# Reshaping a minibinder against Csx28

The binder covers a helical surface of Csx28, a CRISPR-associated protein from Bacteroidales, where aromatic and aliphatic side chains lie among charged ones. All structures and binding outcomes here come from computation, not measurement.

Target: MTICWTPICVQLIKLSGIFIAAYLAYRYAVRKLSKESIENIERCKYQAVLEAHRSFYKLLRFTTDTENADSILVWQKAKGGGAKTYYFRPACIRGFLSELTDEFYKNGNGIFLSKEIISRIFEYRSIVYGLLLSERQNSDERVVMNKPETAERMISIHQELTQTVREAIALKKRTLNF

Starting binder, 70 residues: DVRRFAREVLLASSLSEGKAAARRYLRREAGIDDDDVDDDDAMTVAMAADAHLNRLVASGVSPREILSAN

Folding the sequences together gives this model.
């Protein structure tokens, strides 16, 4: 067997059928549901929405600028007149991507998240892919960020996600009060 | 042709770019016109592709390896 570099191609080929099938099944199911009344599941929806947001909020431990075991960003202040020096941790990026994927597929929670949350998390994901592409070595250690504006955008996205999730939980609790 | 779709999603800088890639993929592979793919459908396909890319990267495959797999 001589194909260790071909497994990536095989995985991509397998995914093509999955993408088309998932799209067609989803579109057909949505059309069918729009024709049929779903009368008695509104209260069950509240619990699912709440759980999706609680589970998604755990993901934000990766995106915070407060250092923890899982945070992607870490920083140090230079002495005196220095600005912060930002670093990213590739191993934490891989952990983030793994749990992000689980939220959308394993738990199905992505369907209960707003388009705003999805757009912000996709932007964050695009930034971390850019960080991984800029690294020449697959290091699990801290990697210096040469462009602090990238780290500032990541922090801004984290703040936006945190606020949006908190508002969604508070709104759903108030709306479904009972 | 799935390789092109995967590369476009990997390199997308915004969800809008990812959705555009999904529309092109559905047109090429399934013959579905852009007019027949609403925004939610394009988002669903783009996010499905992104999720699979994320799993590959999380397993230890670098994005650079994915881009050069052709």
């Amino acid at each position: 067997m001589t194909i260790c570099w071909t497994p990536i191609c095989v995985q991509l080929i397998k995914l093509s059928g999955i993408f088309i099938a998932a799209y067609l099944a989803y579109r057909y199911a949505v059309r069918k549901l729009s024709k049929e009344s779903i009368e008695n599941i509104e209260r069950c929806k509240y619990q699912a929405v709440l759980e999706a947001h609680r589970s998604f909020y755990k993901l934000l431990r990766f995106t915070t600028d407060t250092e923890n075991a899982d945070s992607i960003l870490v920083w140090q202040k230079a002495k005196g007149g220095g600005a912060k020096t930002y670093y990213f941790r590739p191993a934490c990026i891989r952990g983030f991507l793994s749990e992000l994927t689980d939220e959308f597929y394993k738990n199905g929670n992505g369907i209960f998240l707003s388009k705003e949350i999805i757009s912000r998390i996709f932007e964050y994901r695009s930034i971390v892919y850019g960080l991984l592409l800029s690294e020449r070595q697959n290091s699990d250690e801290r990697v210096v960020m040469n462009k602090p504006e990238t780290a500032e955008r990541m922090i801004s996205i984290h703040q936006e996600l945190t606020q949006t999730v908190r508002e969604a939980i508070a709104l759903k609790k108030r709306t479904l009060n009972f | 042709d799935v390789r092109r779709f995967a590369r476009e999603v990997l390199l997308a800088s915004s969800l809008s770019e990812g959705k555009a890639a999904a529309r092109r993929y559905l047109r090429r592979e399934a013959g579905i016109d852009d007019d027949d793919v609403d925004d939610d459908d394009a988002m669903t396909v783009a996010m499905a592709a992104d999720a699979h890319l994320n799993r590959l990267v999380a397993s230890g495959v670098s994005p650079r390896e994915i881009l050069s797999a052709n």

Every mutation is in the binder. Each mutant is built from and compared with the reference, the best design so far.

## A58→Q

Problem: True or false: A58→Q would boost the binder's affinity.

Solution: False; predicted affinity falls sharply. A58, in helix 3, rests against target L97 and S98, whereas the mutant has no reliable pose. Glutamine may be too long for this spot.

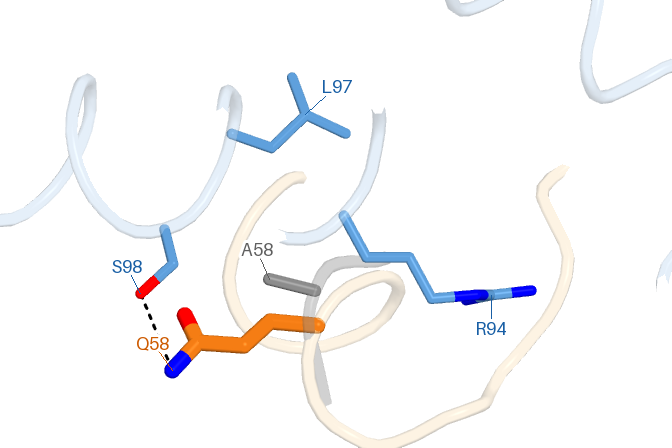
A58→Q near target R94, L97 and S98, with the old side chain gray, the new one orange and target residues blue. In every panel, a dashed line is a polar contact in that particular model; the text counts only contacts that most of the models share.

## L26→Q, R55→K, A69→I

Problem: Report the expected binding outcome of L26→Q, R55→K and A69→I together.

Solution: Likely severely impaired, with no dependable placement on the target. Only R55, in helix 3, has steady contacts in the reference, leaning on target T101 and forming a salt bridge with D102. Lysine keeps the charge but has less reach, though any of these mutations could be responsible.

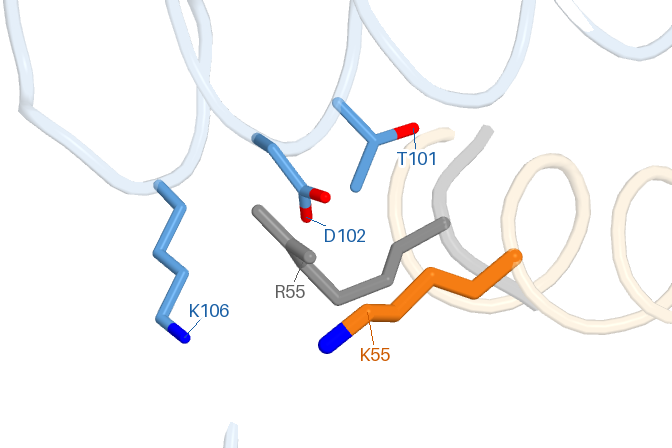
R55→K near target T101, D102 and K106.

## L10→M, H52→F, P63→N

Problem: Is the L10→M, H52→F, P63→N mutant predicted to bind more strongly?

Solution: No, it appears to bind far more weakly, and its pose is uncertain. In the reference, L10 in helix 1 touches target Y129 and makes a backbone hydrogen bond to R125, while H52 has no steady contact. P63 in helix 4 nestles against target Y129, L132 and L133. Polar asparagine may suit that hydrophobic patch poorly, but its effect is not isolated.

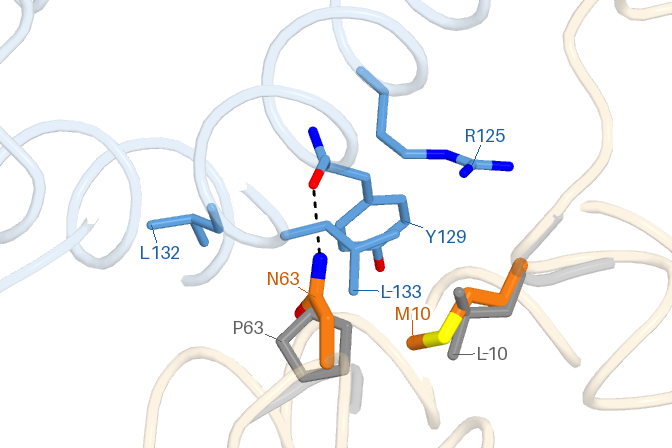
P63→N and L10→M near target R125, Y129, L132 and L133.

## N54→E

Problem: True or false: N54→E would raise affinity.

Solution: False; computed affinity drops steeply. N54, in helix 3, lies against target L97 and hydrogen-bonds to Y129, while the mutant cannot be placed with confidence. Glutamate is longer and lacks the amide's donor group, and partly burying its charge is probably costly.

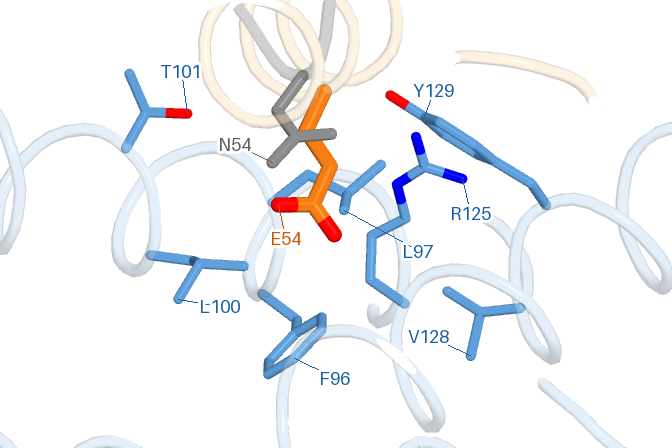
N54→E, laid onto the earlier design's pose, near target L97, T101, R125 and Y129.

## A58→S

Problem: What binding outcome is expected for A58→S?

Solution: Likely improved, and this mutant becomes the reference. Alanine touches target L97 and S98; serine touches R94 and S98. A small hydroxyl-bearing side chain plausibly suits these polar neighbors without the bulk of glutamine.

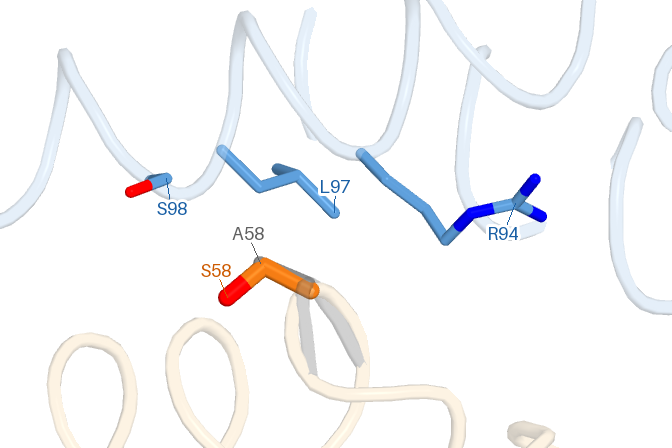
A58→S near target R94, L97 and S98.

## M43→Q, T44→H, A49→M

Problem: Is stronger binding predicted with M43→Q, T44→H and A49→M?

Solution: Yes, it appears stronger, so all three helix 3 mutations enter the reference. Q43 only grazes target I118, where methionine packs. However, H44 reaches target Y26 and M49 reaches F19, where the smaller originals have no steady partners. Engaging the target's N-terminal region may explain the gain, though no single mutation can be credited.

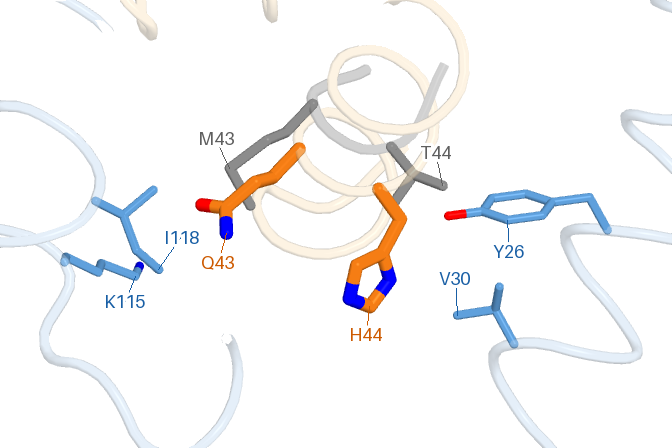
T44→H and M43→Q near target Y26, V30, K115 and I118.

## V45→M

Problem: True or false: V45→M would strengthen binding.

Solution: False; modelled affinity goes down. V45, in helix 3, sits against target Y23, whereas methionine meets I20 and L24. Both arrangements are hydrophobic, so the contacts alone do not explain the loss.

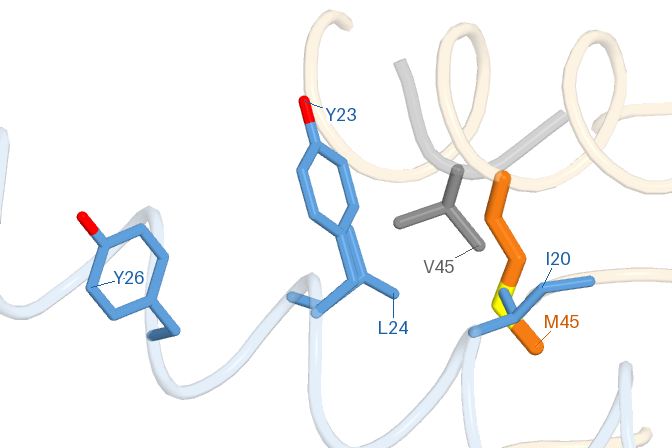
V45→M near target I20, Y23, L24 and Y26.

## L53→F

Problem: Report the expected outcome of L53→F relative to the reference.

Solution: Binding is likely much impaired, and no trustworthy pose emerges. L53, in helix 3, hydrogen-bonds to target Y129 through its backbone. Phenylalanine has the same backbone, so its rigid ring may instead disturb the surrounding packing.

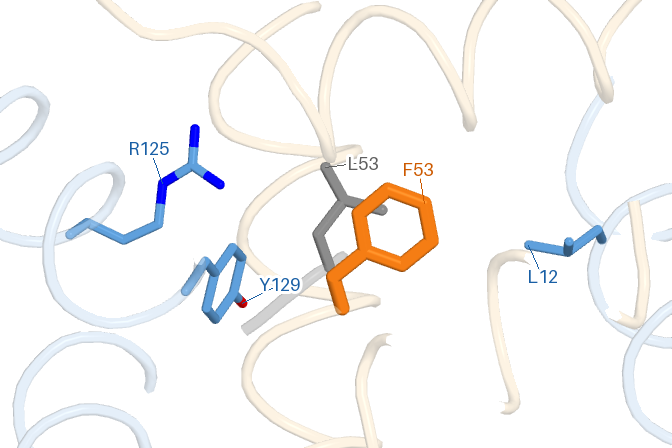
L53→F near target L12, R125 and Y129.

## A12→G

Problem: Is the A12→G mutant predicted to bind more tightly?

Solution: No, it appears far weaker. This loop position keeps its backbone hydrogen bond to target S126 but loses its packing against F122. Binder R55 gains contact with target T101 and escapes the like charge of K106, yet this does not compensate. Alanine's methyl probably matters, both for covering F122 and for restraining the loop.

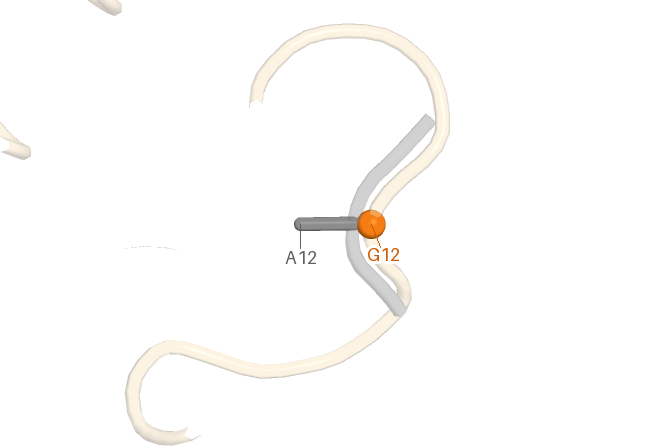
A12→G, with the old binder laid onto the new pose and no target residue close enough to draw.

## L11→E, I32→T, Q43→S

Problem: True or false: L11→E, I32→T and Q43→S together would increase affinity.

Solution: False; predicted affinity falls a long way. Binder L11 and Q43 brush target L133 and I118, respectively, and loop residue I32 packs against target Y23. None of the replacements holds a steady contact. The pose shifts, and binder H44, V45 and M49 leave target Y26, Y23 and F19. Losing hydrophobic surface is a plausible shared cause.

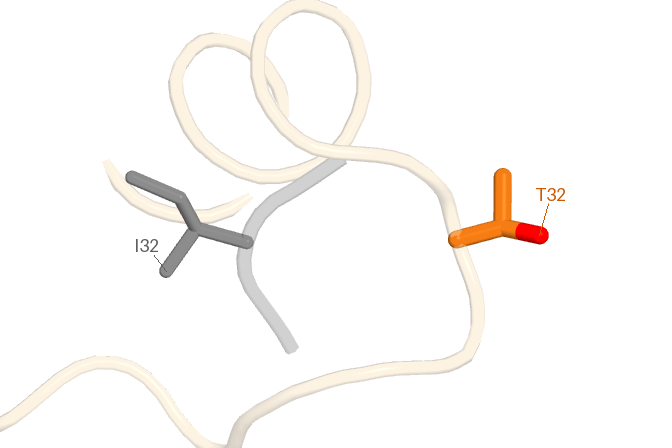
I32→T, with the old binder laid onto the new pose and no target residue near enough to show.

## H44→Q

Problem: What is the expected binding outcome of H44→Q?

Solution: Likely comparable to the reference, which keeps histidine. Glutamine gives up the contact with target Y26, and binder V45, M49 and H52 lose target Y23, F19 and L15. These particular contacts therefore seem dispensable, which weakens the case that they explain the earlier gain.

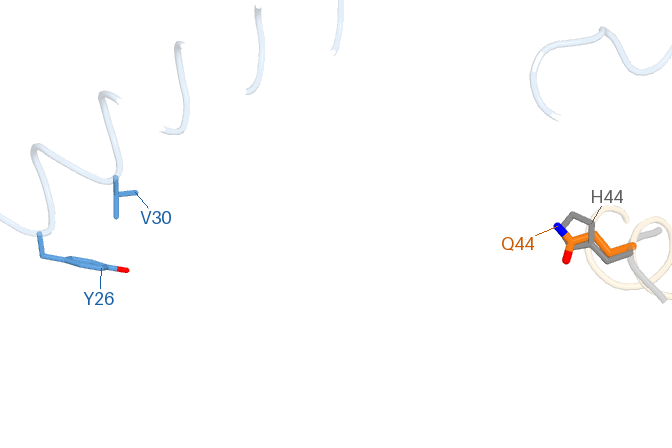
H44→Q near target Y26 and V30.

## H44→F, L56→I, L67→A

Problem: Is the H44→F, L56→I, L67→A mutant predicted to bind more strongly?

Solution: No, it appears weaker. Position 44 trades target Y26 for Y23, and position 56 has no steady partner either way. Binder M47 gains target F122, while binder H52 loses target L15. In helix 4, alanine barely reaches target L133, which L67 packs against. That thinner hydrophobic cover is a possible, but unisolated, cause.

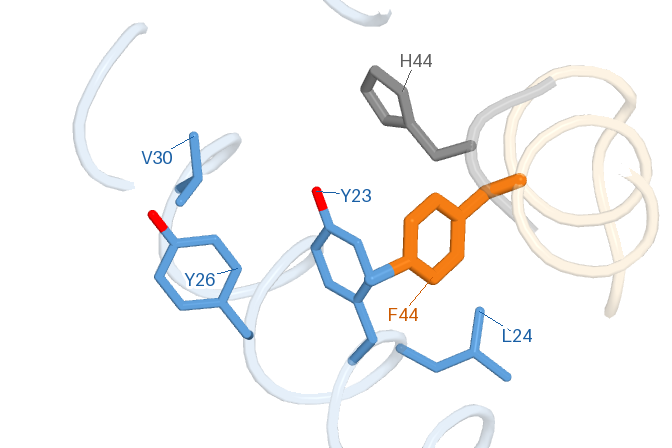
H44→F near target Y23, L24, Y26 and V30.

## L53→V, L56→F, E65→D

Problem: True or false: L53→V, L56→F and E65→D together would boost affinity.

Solution: False; computed affinity declines. V53 packs against target Y129 in place of leucine's backbone hydrogen bond, F56 finds no steady partner, and D65 in helix 4 loses glutamate's contact with target W5. The binder shifts, its S58 gaining target L97 while its H44, V45 and M49 lose their N-terminal partners. The mutations' effects cannot be separated.

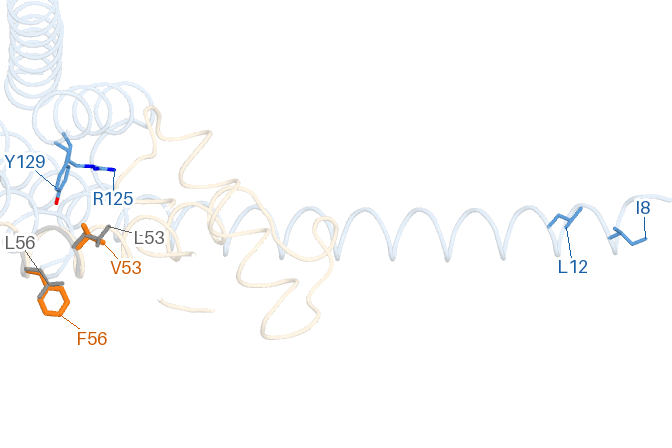
L56→F and L53→V near target I8, L12, R125 and Y129.

## S58→R

Problem: Report the expected binding outcome of S58→R.

Solution: Likely greatly impaired. Arginine touches and hydrogen-bonds to target S98 but loses R94. The pose moves, taking binder H44, V45 and M49 off target Y26, Y23 and F19. As with glutamine, size is the probable problem, perhaps compounded by repulsion from target R94.

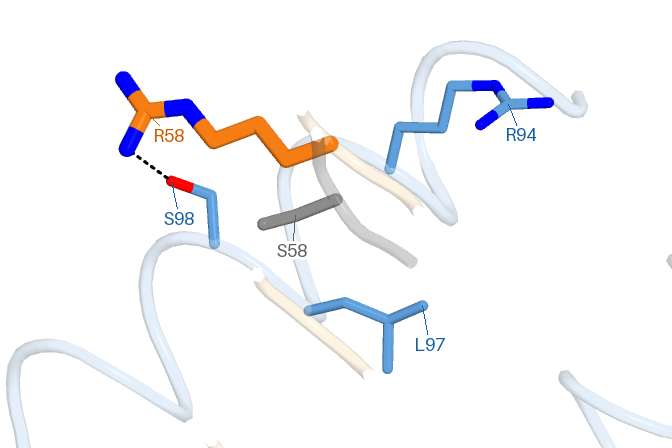
S58→R near target R94, L97 and S98.

## A46→L

Problem: Is the A46→L mutant predicted to bind more strongly?

Solution: Yes, it appears stronger and becomes the reference. Alanine at this helix 3 position has no steady contact, whereas leucine reaches target F122. The pose shifts, costing binder L10 its backbone hydrogen bond to target R125, and binder H44 and V45 their contacts with target Y26 and Y23. Hydrophobic packing on the aromatic ring plausibly outweighs these losses.

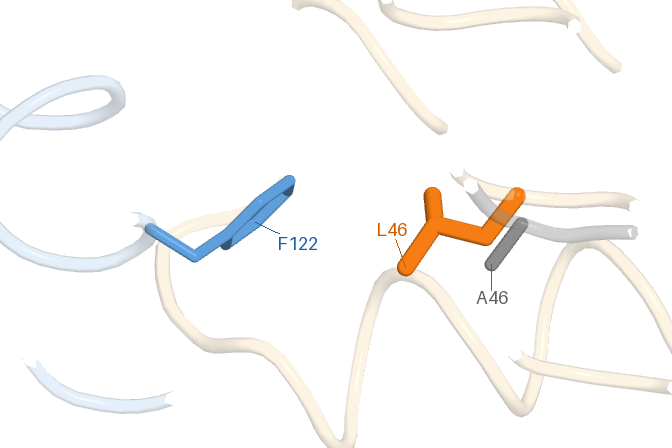
A46→L beside target F122.

## The resulting design

The best design carries M43→Q, T44→H, A46→L, A49→M and A58→S. It is predicted to bind far better than the starting binder, with a confidently modelled interface.

Sequence: DVRRFAREVLLASSLSEGKAAARRYLRREAGIDDDDVDDDDAQHVLMAMDAHLNRLVSSGVSPREILSAN

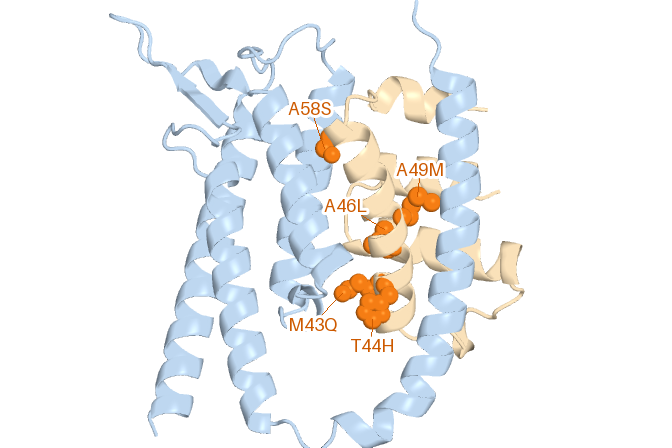
The final complex, with the target pale blue, the binder pale orange and side chains that differ from the start as orange spheres.

## What Csx28 wants from a binder

The predictions favor hydrophobic cover for target F122, supplied by binder A12, L15 and L46. Near target L97 and Y129, they favor neutral asparagine at binder position 54 and leucine at 53. Position 58, facing target R94 and S98, does best with a small side chain, serine ahead of alanine.

Binder P63 and L67 cover the patch around target L133, and binder D39, D50 and R55 form salt bridges with target K115, R125 and D102. These persist in the best design, though none is tested alone. Contacts with the target's N-terminal region are more changeable: binder H44, V45 and M49 end up on target R27, L24 and I20, and glutamine serves about as well as histidine at 44 where tested.

The predictions argue against glycine at binder position 12, methionine at 45, phenylalanine at 53, glutamate at 54 and long side chains at 58.